# Side-chain swaps in a minibinder against a DtxR family regulator

A binder at this site faced a chemically mixed surface, where aromatic and aliphatic side chains on helices lay beside charged residues and loop backbone. Nonpolar surface had to be covered without stranding polar groups that would otherwise be in water. The target was a DtxR family transcriptional regulator from Calditrichota, possibly a single domain of it, and the binder was an 88-residue helical miniprotein. All structures and outcomes were computed, and no affinity was measured.

Target sequence: MDKQHLDHLLRSIWTAAEKDKHSIEAIQQEYKNADLDEGLKVLEDQGYIRRVGDTVEFTPLGHHAAEEIIRRYRLAERLFADLFDVSPTDYEYLACNFEHILSPEVTDSVCTFLGHPRVCPHNNPIPKGKCCVNYINDVEPLVQPLVNVPLGTRVKIVYMLPAHQKRWRKLHQLGVFPGNTLKVVQRKPSFVLEVGGTTLALDREICEGIFVKRLNDNTP

Starting binder: DNEEAEEIFRVIVRIFVIYSERFVRNGPDNESGRRRFLEFLDLILQLLDGLREYIEENGLDDEELIRRIFALARIARRLRREYARRRR

The starting design could not be placed on the target with confidence. Each step applied swaps to the running best and was compared with it.

## 1. E4→Q and V24→R

Both swaps lay in the binder's first helix, where the old residues had no reliable contacts to report. The pair was predicted to improve binding and became the running best. Q4 hydrogen-bonded to target N97 and H100, while R24 made no consistent contact. The neutral amide may have suited this polar edge, but neither swap was isolated.

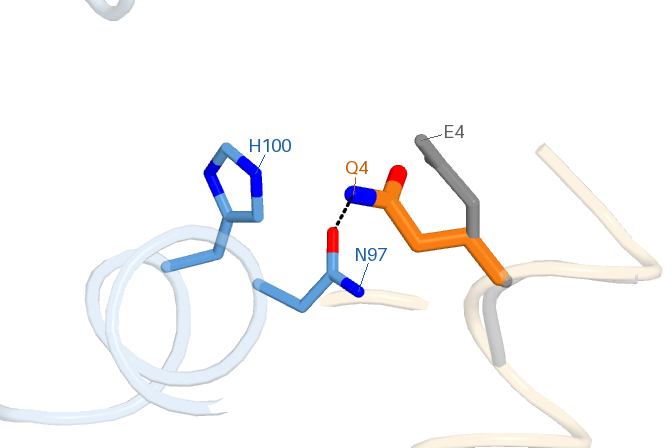
E4→Q near target N97 and H100, with the old binder overlaid on the new pose; close-ups show the old side chain gray, the new one orange and target residues blue. In every panel, a dashed line is a polar contact in that particular model; the discussion ignores those that don't recur across predictions.

## 2. E39→F

Binder E39, in the second helix, only grazed target T112 and V139. With phenylalanine there, the design was predicted to bind far better, and the swap was kept. F39 packed against target S109, T112, F113 and V139. The ring probably covered a largely nonpolar patch where a carboxylate would have been costly to bury.

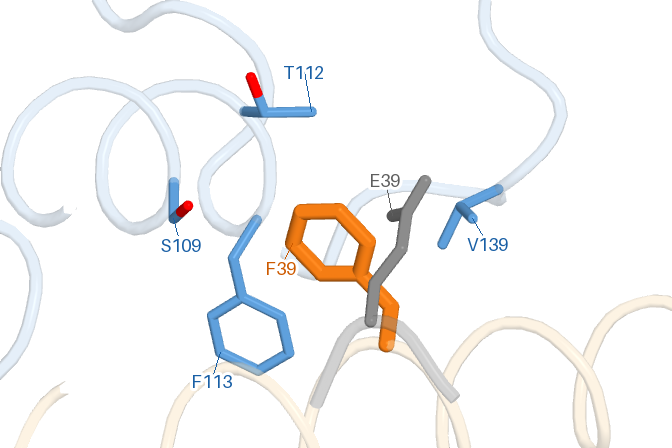
E39→F with target S109, T112, F113 and V139.

## 3. L43→M

One turn further along, binder L43 rested on target S109, V110 and F113. Methionine ranked about the same and was not adopted. It touched the same residues, suggesting that a branched and a straight nonpolar chain of similar size filled this space equally well.

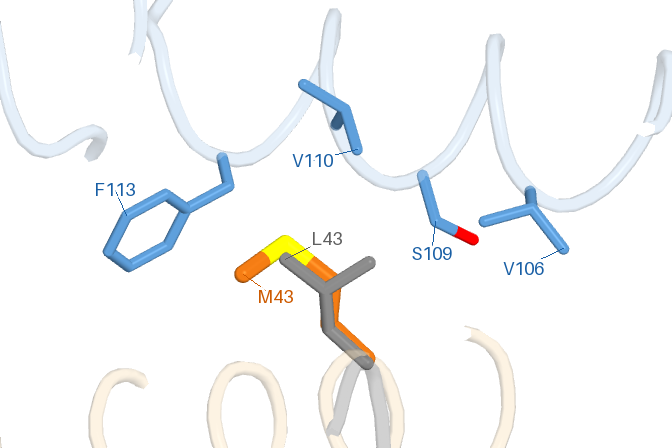
L43→M with target V106, S109, V110 and F113.

## 4. Q4→N

In the running best, binder Q4 now only brushed the target's own Q4 and N97. Shortening it to asparagine left the prediction essentially unchanged, so glutamine stayed. N4 kept a faint contact with N97, as might be expected of a peripheral position.

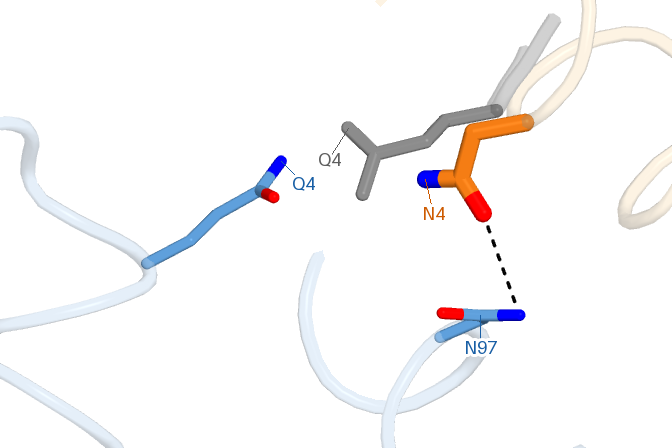
Binder Q4→N with target Q4 and N97.

## 5. I12→Y and F39→H

Binder I12, in the first helix, packed on target F98, and F39 covered S109, T112, F113 and V139. The double swap came out far behind in the prediction and was dropped. No reliable pose remained. Tyrosine may have crowded F98, or the smaller, more polar histidine may have suited its patch poorly; the effects could not be separated.

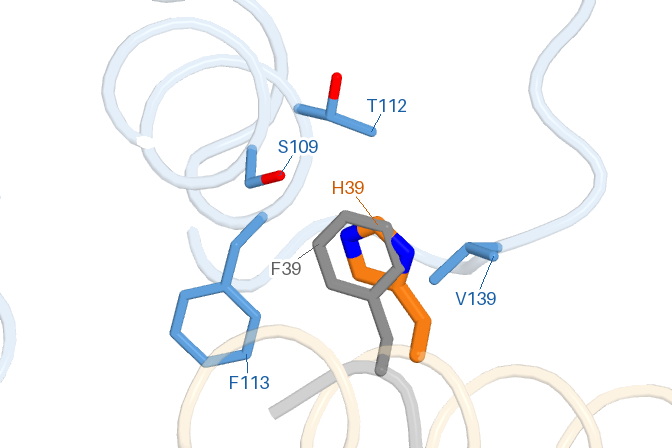
F39→H with target S109, T112, F113 and V139.

## 6. Q4→T

Threonine replaced binder Q4, with its marginal contacts to target Q4 and N97. The variant came out level in the prediction and was set aside. T4 just reached N97, supporting the view that the exact polar side chain mattered little here.

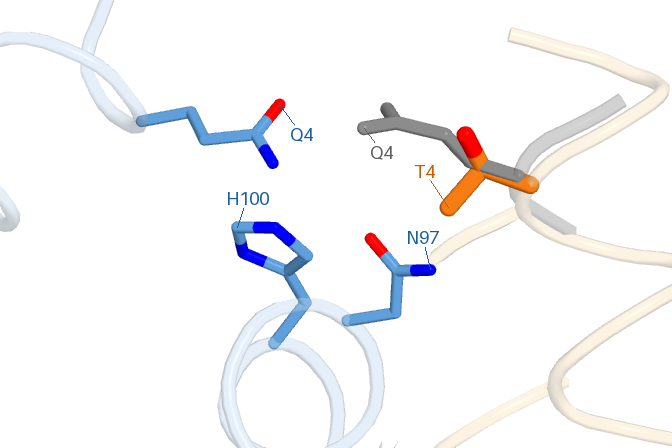
Binder Q4→T with target Q4, N97 and H100.

## 7. E7→N and L47→E

Binder E7, in the first helix, hydrogen-bonded to and packed on target Y93. L47, in the second, lay against F98, I101 and V106. Together the swaps were predicted to impair binding severely and were discarded. The variant had no dependable pose. A carboxylate among nonpolar side chains was a plausible cause, although the shorter N7 might also have fallen short of Y93.

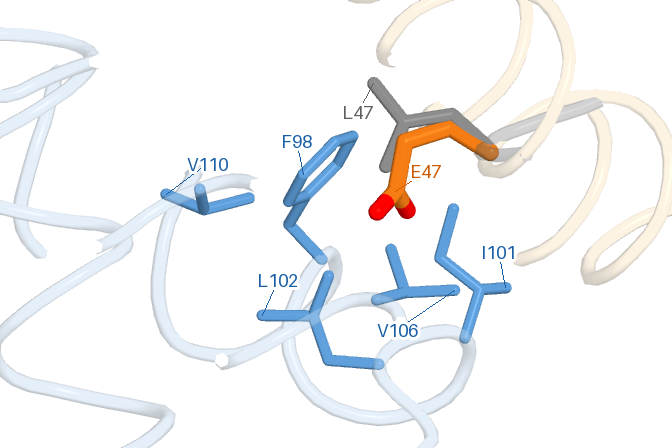
L47→E with target F98, I101, L102, V106 and V110, the variant overlaid on the earlier pose.

## 8. L51→M

Binder L51, in the second helix, packed on target I101. Methionine made no appreciable difference to the ranking, and leucine was retained. M51 touched I101 only lightly, while binder I12 gained packing on it and binder R36 lost packing on target E140. Slight rearrangement may have absorbed this conservative change.

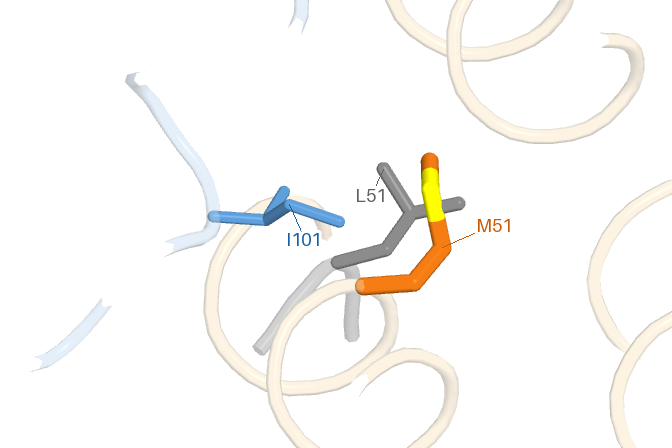
L51→M with target I101.

## 9. E7→P

Proline replaced binder E7, the hydrogen-bonding partner of target Y93. This design ranked worse and was not carried forward. P7 made no persistent target contact. Losing the Y93 interaction probably contributed, and proline, which lacks a backbone NH, may also have disturbed the helix.

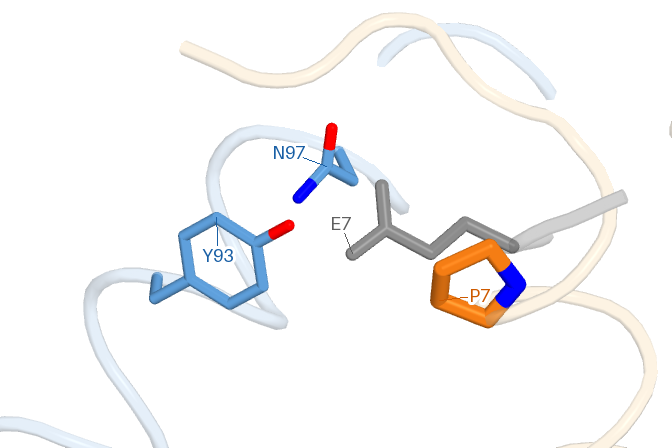
E7→P with target Y93 and N97.

## 10. R36→I

Binder R36, in the second helix, packed on target loop residues V139 and E140 and formed a salt bridge with E140. The isoleucine variant was predicted to bind far worse, so arginine stayed. The pose became uncertain. Isoleucine offered neither charge nor reach, and its β-branching, a fork next to the backbone, may have fitted this helical position badly.

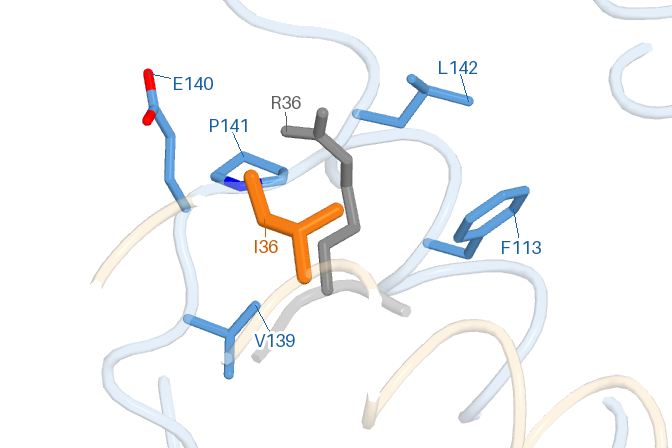
R36→I with target F113, V139, E140, P141 and L142.

## 11. S32→D and R36→A

Binder S32, in the second helix, hydrogen-bonded to target E140, which also paired with R36. The variant ranked far worse and was rejected. D32 had no stable contact, and A36 retained only packing on E140. Aspartate may have been repelled by the glutamate, and alanine covered little of the loop, but their shares of the loss were unknown.

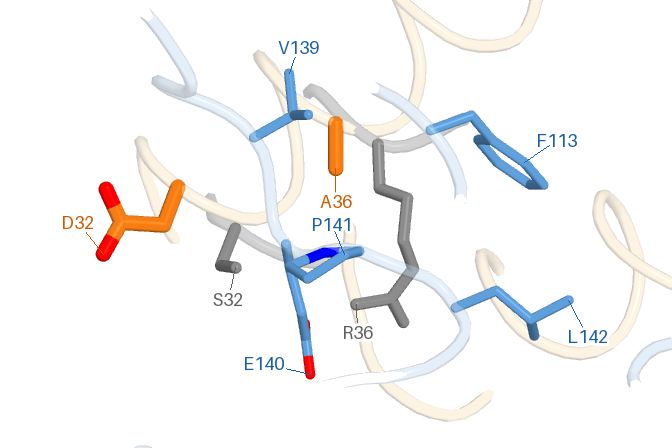
S32→D and R36→A with target F113, V139, E140, P141 and L142.

## 12. L47→E and L51→M

Binder L47 packed on target F98, I101 and V106, and L51 on I101. The combination came out far behind in the prediction and was abandoned. It could not be positioned confidently. Because L51→M alone had been neutral, L47→E was the likely cause, probably through the cost of burying a charge.

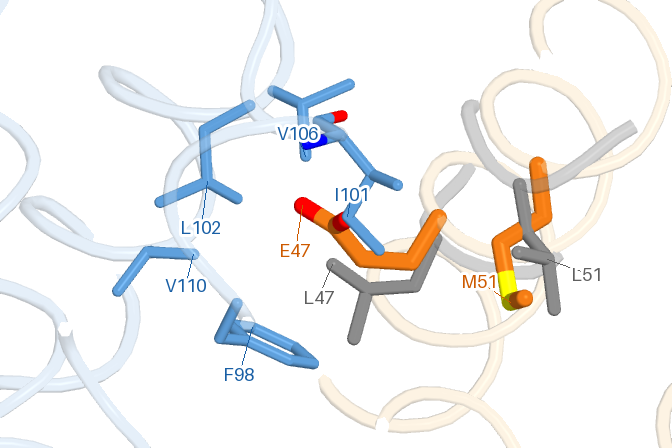
L47→E and L51→M with target F98, I101, L102, V106 and V110, the variant overlaid on the earlier pose.

## 13. R36→V

Valine replaced binder R36, which lay against target V139 and paired with E140. The swap was predicted to impair binding greatly and was not kept. As with isoleucine, no trustworthy pose emerged. A short, β-branched side chain apparently could not replace arginine's hold on the loop.

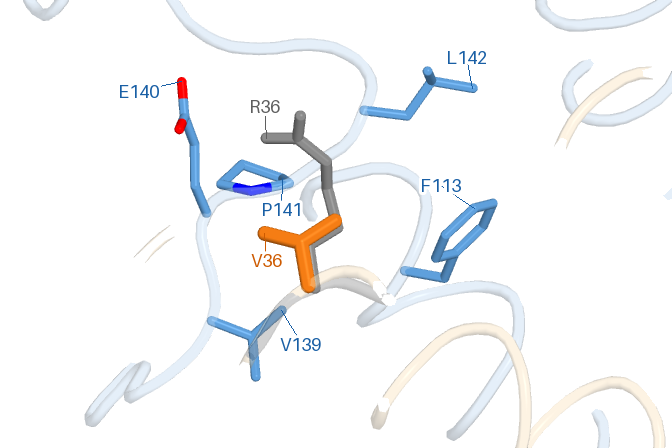
R36→V with target F113, V139, E140, P141 and L142, the variant overlaid on the earlier pose.

## 14. R14→E

Binder R14, in the first helix, packed on target F84. With the charge reversed, the design was predicted to bind worse, and the running best stood. E14 still packed on F84, so the contacts did not explain the loss. Longer-range electrostatics may have played a part.

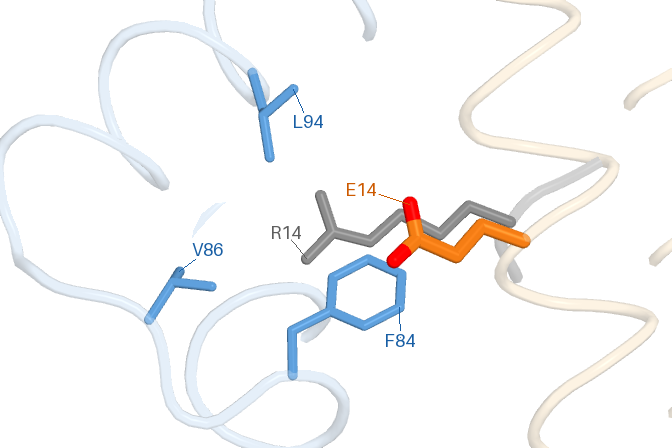
R14→E with target F84, V86 and L94.

## 15. R22→Y

Binder R22, in the first helix, hydrogen-bonded to the backbone of target R214 but sat near the positively charged K213. The tyrosine variant came out ahead in the prediction and became the running best. Y22 preserved the backbone bond and added packing on target L142, probably also relieving charge repulsion. Elsewhere, binder Y19 gained a hydrogen bond to the target L83 backbone, binder F23 packed on F113, and binder L47 lost contact with V106.

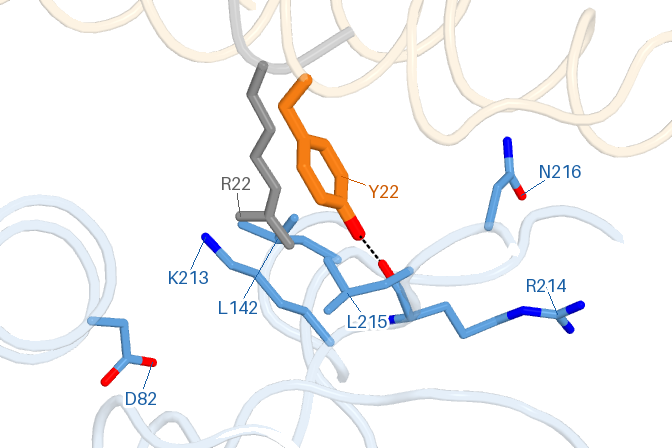
R22→Y with target D82, L142, K213, R214, L215 and N216.

## 16. R36→L

In the new running best, binder R36 packed on target E140 and hydrogen-bonded to its backbone. Leucine ranked about equally and was not adopted. L36 packed on target F113, V139, P141 and L142. Binder N26 gained hydrogen bonds to target N216 and T219, plus packing on T219, while binder Y19 lost its bond to L83.

Nonpolar packing apparently compensated for arginine's polar contact. Leucine branches further from the backbone than isoleucine or valine and favors helices more, which could explain the contrast. Those variants lacked Y22, however, so the comparison was imperfect.

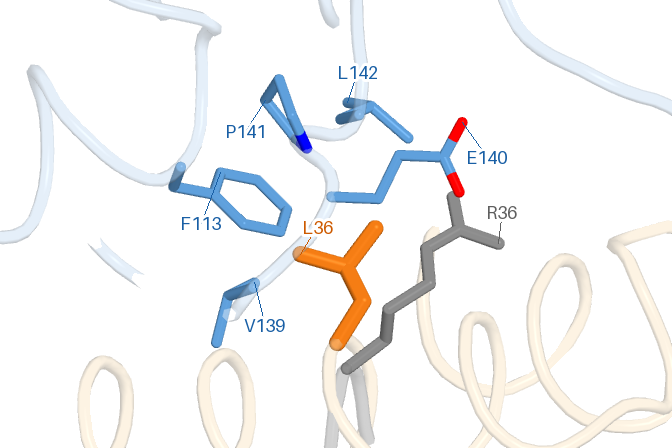
R36→L with target F113, V139, E140, P141 and L142.

## 17. F39→V

Binder F39 spanned target S109, T112, F113 and V139. Valine ranked worse, and phenylalanine remained. V39 reached only V139, suggesting that this patch needed size as well as nonpolar character.

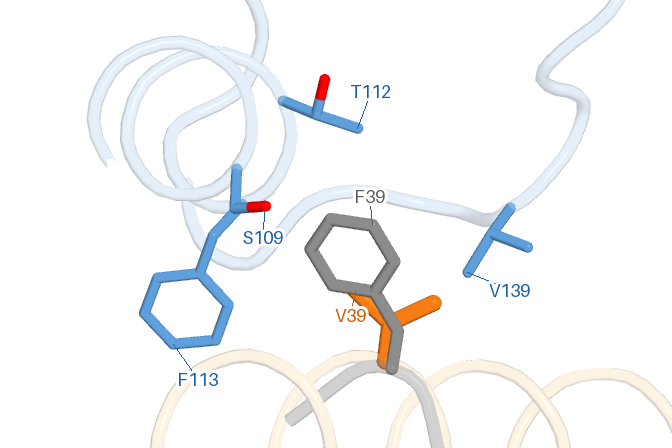
F39→V with target S109, T112, F113 and V139.

## The resulting design

The overall best came from step 15 and carried E4→Q, R22→Y, V24→R and E39→F. It ranked far better than the start and had a confidently predicted interface.

Final binder: DNEQAEEIFRVIVRIFVIYSEYFRRNGPDNESGRRRFLFFLDLILQLLDGLREYIEENGLDDEELIRRIFALARIARRLRREYARRRR

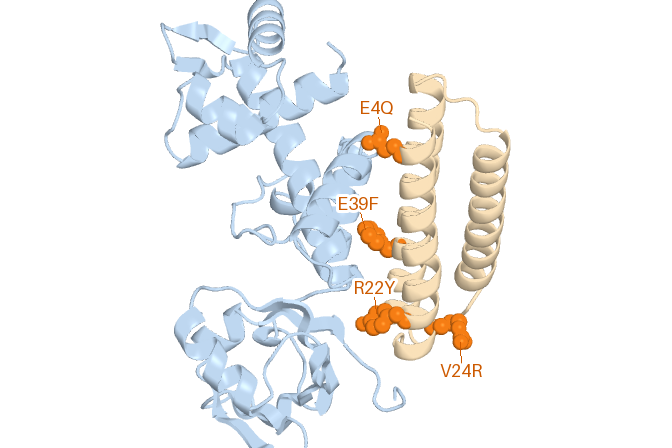
The final complex, with the target pale blue, the binder pale orange and side chains differing from the start as orange spheres.

## What the predictions favored

The modelled interface had a nonpolar core. On the binder's first helix, I8, V11, I12, I15 and I18 together covered target F80, L83, F84, F98 and I101. On the second, F39, F40, L43, L47 and L51 covered the surface from F98 to F113. Several of these were never varied, so their roles rested on the model alone.

The predictions favored a large aromatic at binder position 39, facing target F113 and V139, and tyrosine at 22, packing on L142 while bonding to the R214 backbone. Leucine suited 47, and either leucine or methionine served at 43 and 51. Position 36 accepted arginine or, alongside Y22, leucine against the E140 loop. At the edges, glutamate was preferred at 7, beside target Y93, and arginine at 14, beside F84, while position 4 tolerated glutamine, asparagine or threonine.

The predictions argued against carboxylates at binder positions 14, 39 and probably 47, positive charge at 22 beside target K213, β-branched residues at 36, a side chain as small as valine at 39, and proline at 7.